The target is a DUF4911 domain-containing protein from Halanaerobiaceae.

Target sequence: MPDTREVMIKVPRKEIVFIDMLFKAYEGLAMVTVDKKEEGLIILDVTEGTKDDVLGILKNLQEKIPLQIIK

Starting nanobody, numbered sequentially like the target: QVQLQESGGGLVQPGGSLRLSCSASGSLSIINNLGWYRQALGKQRELVANIADDGDTHYIDSVKGRFTISRDNAKNMVYLQMNSLKPEDTAVYFCNAVRRDPRDRSTIPHYWGQGTQVTVSS

This is the structural model for those sequences.
Amino acid sequence: MPDTREVMIKVPRKEIVFIDMLFKAYEGLAMVTVDKKEEGLIILDVTEGTKDDVLGILKNLQEKIPLQIIK
Amino acid sequence: QVQLQESGGGLVQPGGSLRLSCSASGSLSIINNLGWYRQALGKQRELVANIADDGDTHYIDSVKGRFTISRDNAKNMVYLQMNSLKPEDTAVYFCNAVRRDPRDRSTIPHYWGQGTQVTVSS
Repeated sequence: MPDTREVMIKVPRKEIVFIDMLFKAYEGLAMVTVDKKEEGLIILDVTEGTKDDVLGILKNLQEKIPLQIIK
Repeated sequence: QVQLQESGGGLVQPGGSLRLSCSASGSLSIINNLGWYRQALGKQRELVANIADDGDTHYIDSVKGRFTISRDNAKNMVYLQMNSLKPEDTAVYFCNAVRRDPRDRSTIPHYWGQGTQVTVSS
């Protein structure tokens, strides 16, 4: 399947809950999972239909907070 | 379980002020962040402000300098002081609580109030 299901990002610890709350506003856009073993790691589960919207939000956030998109 | 109840919404003229309150009850020791969202008719819900248990706050740009979120841990209350209100602030405002999650990898549970209407019009 060429379907991409996860987008991974890393942010400062203080931004984790903010990122979660931001995506919670957009029902169905992404499911947010936090990995406590690696500080600042957030996993965004997306569909092919929502992936571009999620990446767009992330690119805008990169202009305002330290945010790394991990491949 | 955590239950949230909003109050303080109403009709106000442009430039006016309102203070929203959210009463939280239940297992409050499991709450990490509290926040306010809003949803205008026909629009996507948006995060307005949040406050962490250590007092750190976040606001969307359109409300910065006009809105202030605060919490009273002794009373299990969160507030949104809204000053210099504009017609575009008209929306249903929802209180939200974010649960602490002790697990290694997980989604973060949220609890929601039923919402309170704020209408800013002349």

All structures and binding effects here are predictions from computer models, not measurements.

## Ile108Arg

The binder's Ile108, in CDR3, rests against the target's Asp20 and Val34. What does Ile108Arg do to binding?

Predicted binding is essentially unaltered, so the starting design remains the parent. The arginine contacts target Val17 instead. The binder gains contacts with target Val17, Met21 and Leu22 elsewhere but loses CDR3 contacts with Lys36 and Lys37, and these changes may cancel.

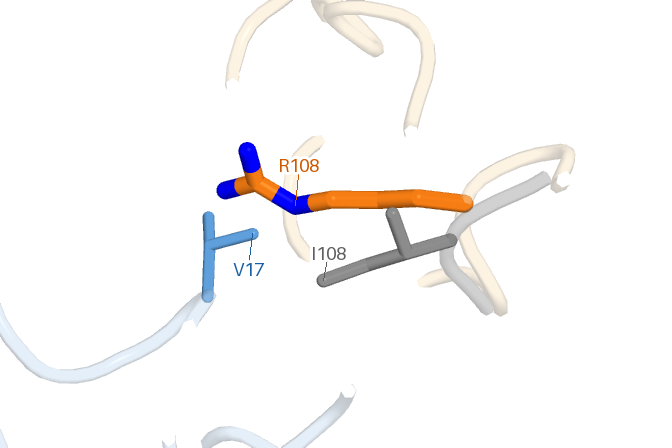
Ile108Arg near Val17, with the parent laid onto the new pose (old side chain gray, new orange, target residues blue). Dashes in these pictures mark polar contacts in a single prediction; the text counts only contacts that most of the models share.

## Asn32Phe

In CDR1, the binder's Asn32 only grazes target Val17. How does Asn32Phe affect affinity?

Predicted affinity decreases, and the parent stays. The mutant cannot be placed reliably on the target, so no contacts explain the loss.

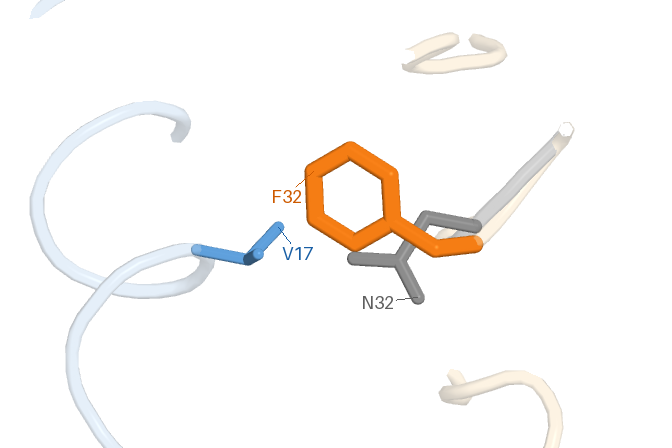
Asn32Phe near target Val17, overlaid on the parent's pose.

## Asn33Ile

Next along the binder, Asn33 lies against target Val17. Which way does Asn33Ile shift affinity?

Downward, by prediction, and the substitution is dropped. The binding geometry is uncertain, but a hydrophobic neighbour evidently does not guarantee that a greasier side chain helps.

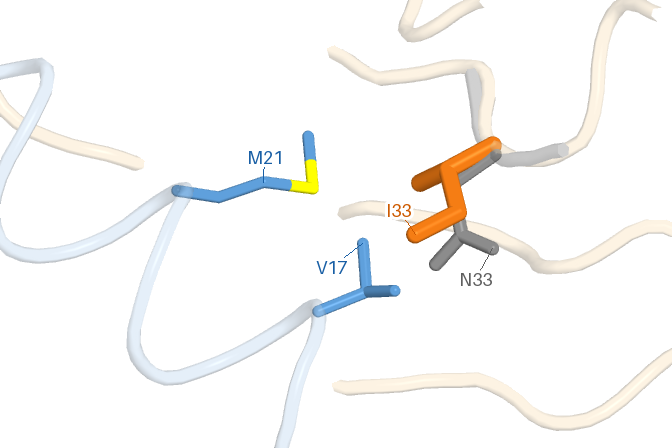
Asn33Ile near target Val17 and Met21, overlaid on the parent's pose.

## His110Asn

The binder's His110, in CDR3, hydrogen-bonds to target Asp20 and touches Met21 and Lys24. What follows for binding from His110Asn?

Reduced binding is predicted, so histidine stays. No dependable pose emerges. Asparagine can donate a hydrogen bond, but may lack the reach and flat ring needed to serve all three neighbours.

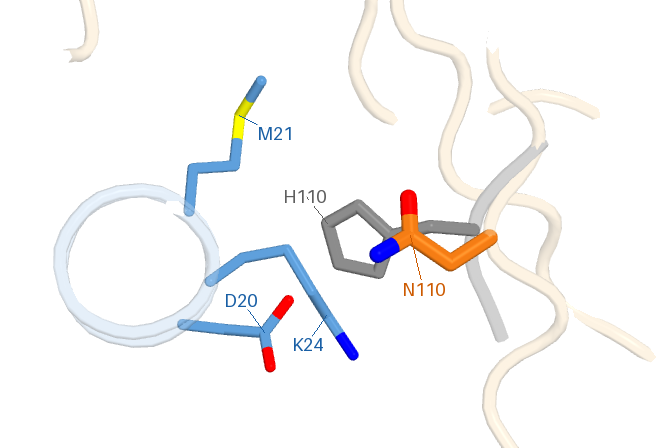
His110Asn near target Asp20, Met21 and Lys24, overlaid on the parent's pose.

## His58Arg

In CDR2, the binder's His58 hydrogen-bonds to target Glu15 and leans on Phe18. What effect does His58Arg have on affinity?

Predicted affinity increases greatly, and this mutant becomes the parent. Arginine forms a salt bridge with Glu15 while keeping the Phe18 contact, probably because it combines a positive tip with a long stem that can lie against a ring. Elsewhere, binder Asn33 gains target Met21, and binder Asp101 loses a hydrogen bond to target Lys36.

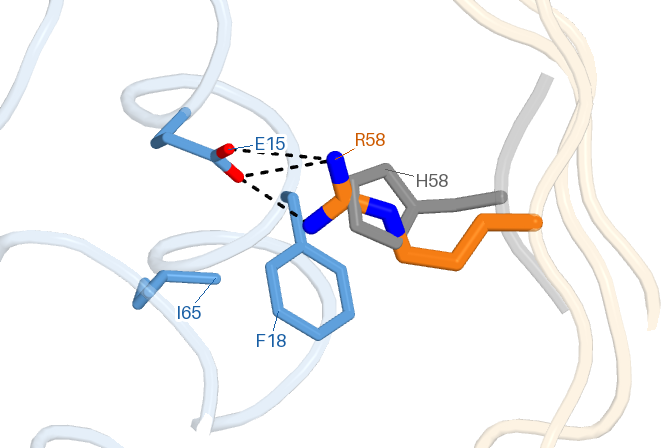
His58Arg with target Glu15, Phe18 and Ile65.

## Pro109Asn

The binder's Pro109, in CDR3, makes no lasting contact with the target. In which direction does Pro109Asn move affinity?

Upward, in the model, and the new parent carries it along with Arg58. Asn109 makes no lasting contact either. However, binder Asp54 gains a salt bridge to target Lys14, and binder Asn50 reaches Phe18, although Arg58 now sits near the like-charged Lys14. CDR3 gives up contacts with target Thr33, Val34 and Ile43. Removing proline's backbone constraint may let the binder settle differently.

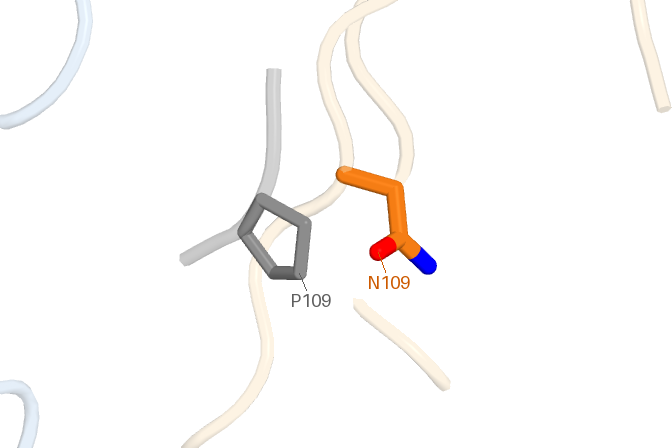
Pro109Asn, with no target residue close enough to draw.

## Val98Ala

The binder's Val98, also in CDR3, touches target Val17 and Met21. What is the consequence of Val98Ala for binding?

Predicted binding is about the same, and the parent is kept. Alanine retains only Met21, but binder Ile108 now meets Val17, perhaps making up the difference.

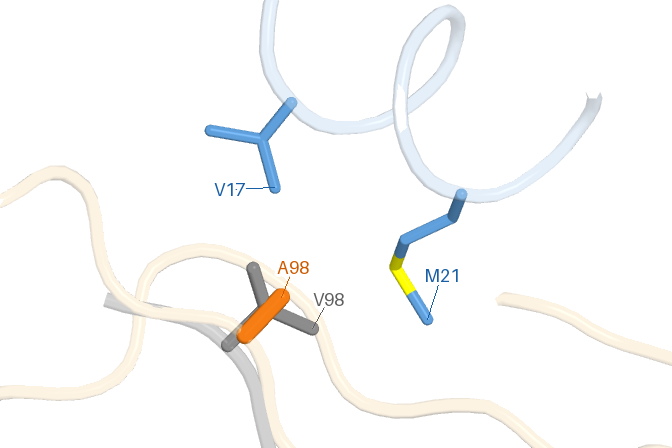
Val98Ala with target Val17 and Met21.

## Asn96Gln

At the base of CDR3, the binder's Asn96 just brushes target Met21. How does affinity respond to Asn96Gln?

Predicted affinity falls sharply, so asparagine stays. Glutamine also just brushes Met21, while binder Gln44 trades its contact with target Tyr26 for a hydrogen bond to the Glu27 backbone. These small changes do not explain so large a loss.

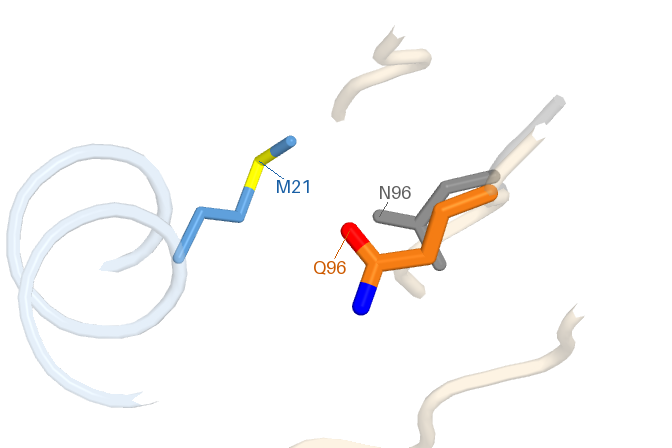
Asn96Gln with target Met21.

## Arg58Ala

The parent's Arg58 pairs with target Glu15, lies against Phe18 and sits near Lys14. Which way does Arg58Ala send affinity?

Steeply downward, by prediction, and arginine is retained. The model finds no trustworthy arrangement for this mutant. Alanine offers neither charge nor reach, and that probably outweighs any relief from repulsion by Lys14.

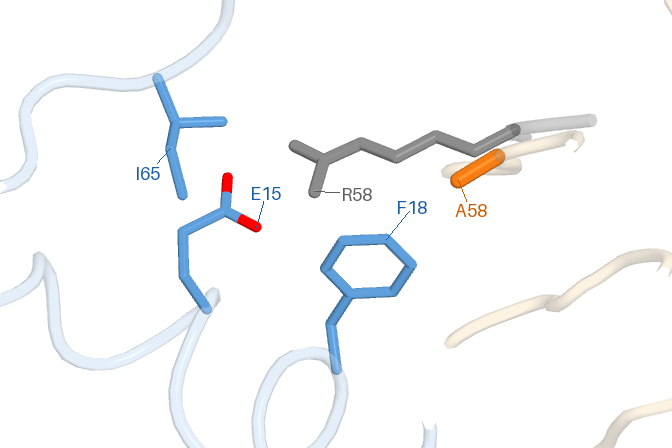
Arg58Ala with target Glu15, Phe18 and Ile65.

## Asn33Phe

In the current parent, Asn33 contacts both Val17 and Met21 of the target. What does Asn33Phe mean for binding?

Predicted binding is greatly reduced, and the mutant is set aside. The ring keeps both contacts, but binder Asn50 loses target Phe18, Arg45 loses its hydrogen bond to the target's Lys24 backbone, and Gln44 moves from target Tyr26 to Glu27. The extra bulk may disturb how the whole binder sits.

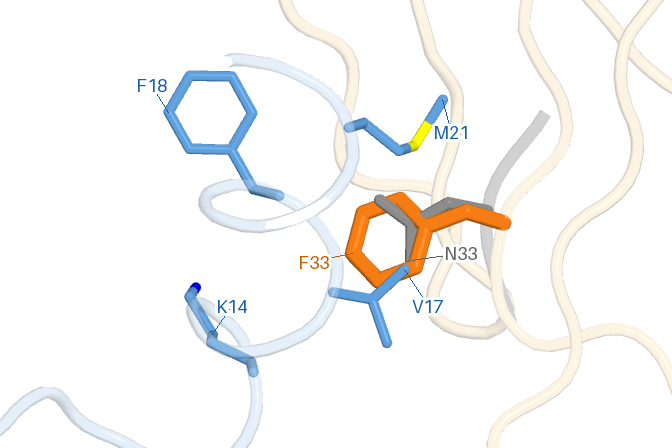
Asn33Phe with target Lys14, Val17, Phe18 and Met21.

## Ser106Arg

The binder's Ser106, in CDR3, rests against Lys36 in a target loop. What does Ser106Arg do to affinity?

Predicted affinity decreases, so serine stays. Arginine still touches Lys36 but brings a positive charge close to it. The larger side chain may fit poorly, with repulsion possibly adding to the cost.

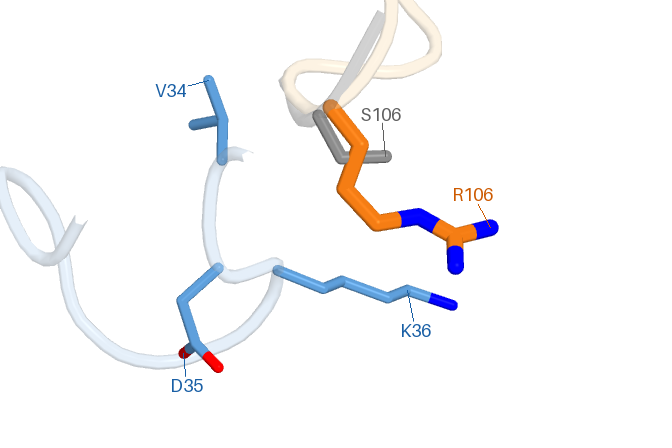
Ser106Arg with target Val34, Asp35 and Lys36.

## Leu34Ile

The binder's Leu34, in CDR1, makes only glancing contact with target Met21. Where does Leu34Ile take affinity?

In neither direction: predicted affinity is about unchanged, and the parent stands. Isoleucine is equally marginal to the interface, so this swap between isomers probably presents much the same surface.

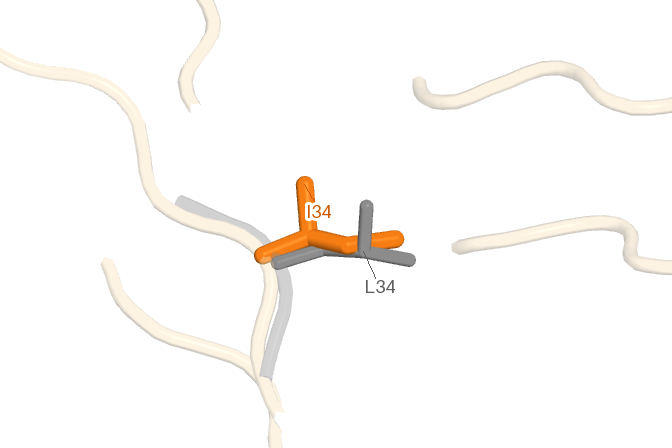
Leu34Ile, with no target residue near enough to show.

## Ser106Phe

Return to the binder's Ser106, beside target Lys36. How does binding fare with Ser106Phe?

Much weaker binding is predicted, and serine is again kept. Phenylalanine touches target Val34 as well as Lys36, yet the added contact does not rescue it. Since an uncharged ring also loses, size looks a likelier common problem than charge.

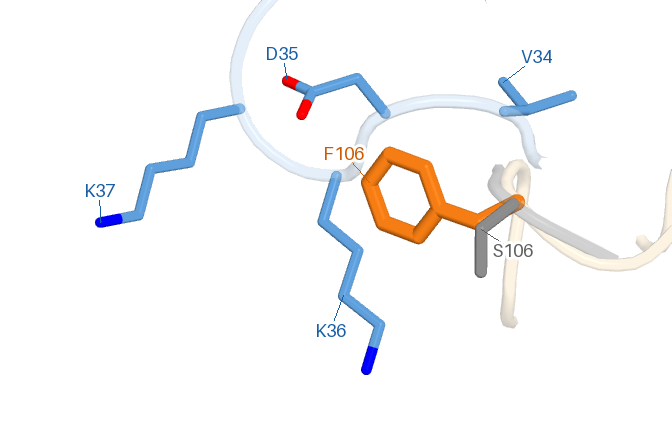
Ser106Phe with target Val34, Asp35, Lys36 and Lys37.

## Gly35Phe

The binder's Gly35, in CDR1, scarcely meets target Met21. What is the effect of Gly35Phe on affinity?

Predicted affinity drops heavily, and glycine remains. The mutant has no well-defined placement on the target. Glycine may leave room for Met21 that a ring would fill, though strain within the nanobody is also possible.

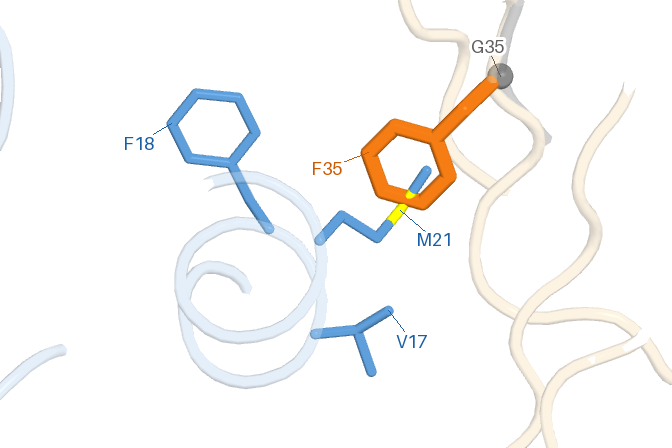
Gly35Phe near target Val17, Phe18 and Met21, overlaid on the parent's pose.

## Asn33Tyr

Consider again the binder's Asn33, against target Val17 and Met21. Which way does Asn33Tyr push affinity?

Far downward, by prediction, leaving the parent in place. Tyrosine keeps both contacts and adds a hydrogen bond to the target's Lys14 backbone, but binder Asn50 again loses Phe18. Together with isoleucine and phenylalanine, this suggests that the site prefers a compact polar side chain.

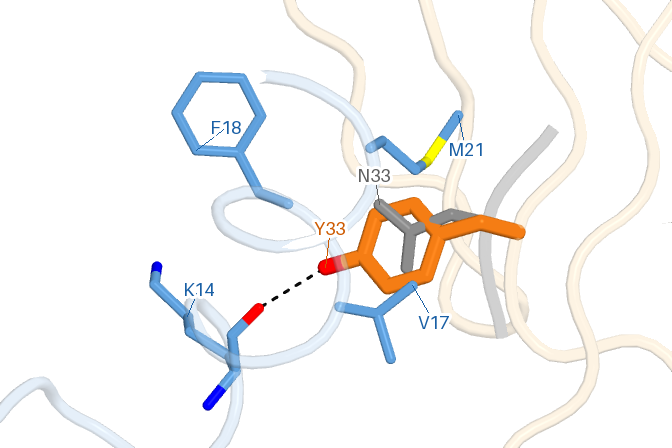
Asn33Tyr with target Lys14, Val17, Phe18 and Met21.

## Arg58Met

The binder's Arg58 bridges to target Glu15 and covers Phe18, with Lys14 nearby. What happens to binding with Arg58Met?

Predicted binding is greatly reduced, and arginine stays. The binder shifts, Met58 touches target Pro66 instead, and framework contacts with target Met21, Lys24 and Tyr26 are lost. Methionine is long but neutral, so the comparison with histidine and alanine points to arginine's charge pairing as the likely anchor.

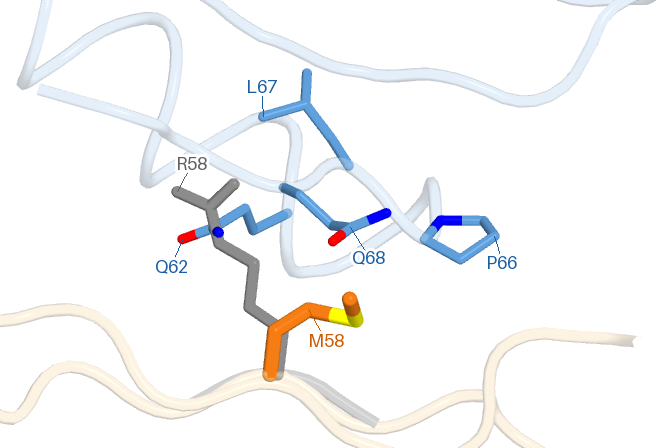
Arg58Met with target Gln62, Pro66, Leu67 and Gln68, the parent laid onto the new pose.

## What the target wants

The best design carries His58Arg and Pro109Asn. It is predicted to bind far better than the starting nanobody, with moderate confidence in the modelled interface.

Final sequence: QVQLQESGGGLVQPGGSLRLSCSASGSLSIINNLGWYRQALGKQRELVANIADDGDTRYIDSVKGRFTISRDNAKNMVYLQMNSLKPEDTAVYFCNAVRRDPRDRSTINHYWGQGTQVTVSS

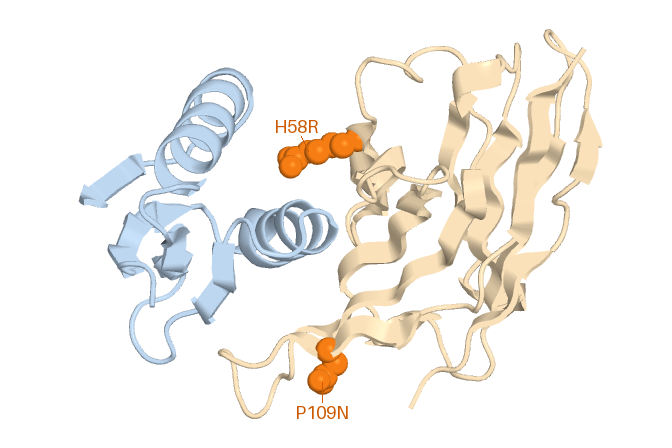
The final complex, with the target pale blue, the binder pale orange and the changed side chains as orange spheres.

The predictions favor covering the target's helical patch of Val17, Phe18 and Met21, here with binder Asn33, Tyr37, Leu47, Asn50 and Val98, and pairing with the charges around it. Most clearly, they favor a long, positive side chain at binder position 58 for target Glu15 and Phe18. They also prefer histidine to asparagine at 110, facing target Asp20, and asparagine to proline at 109, apparently for indirect reasons.

In the final model, binder Asp54 and Asp56 pair with target Lys14, and binder Arg100 and Arg105 with target Glu39. Binder Tyr37, Gln44 and Arg45 hydrogen-bond to the target's backbone. None of these residues is tested by substitution.

The predictions favor keeping the binder's Asn32, Asn33, Gly35, Asn96 and Ser106 compact, while positions 34, 98 and 108 tolerate the swaps tried. They argue against a neutral residue at 58 and against adding aromatic bulk at 32, 33, 35 or 106, even where it brings an extra contact.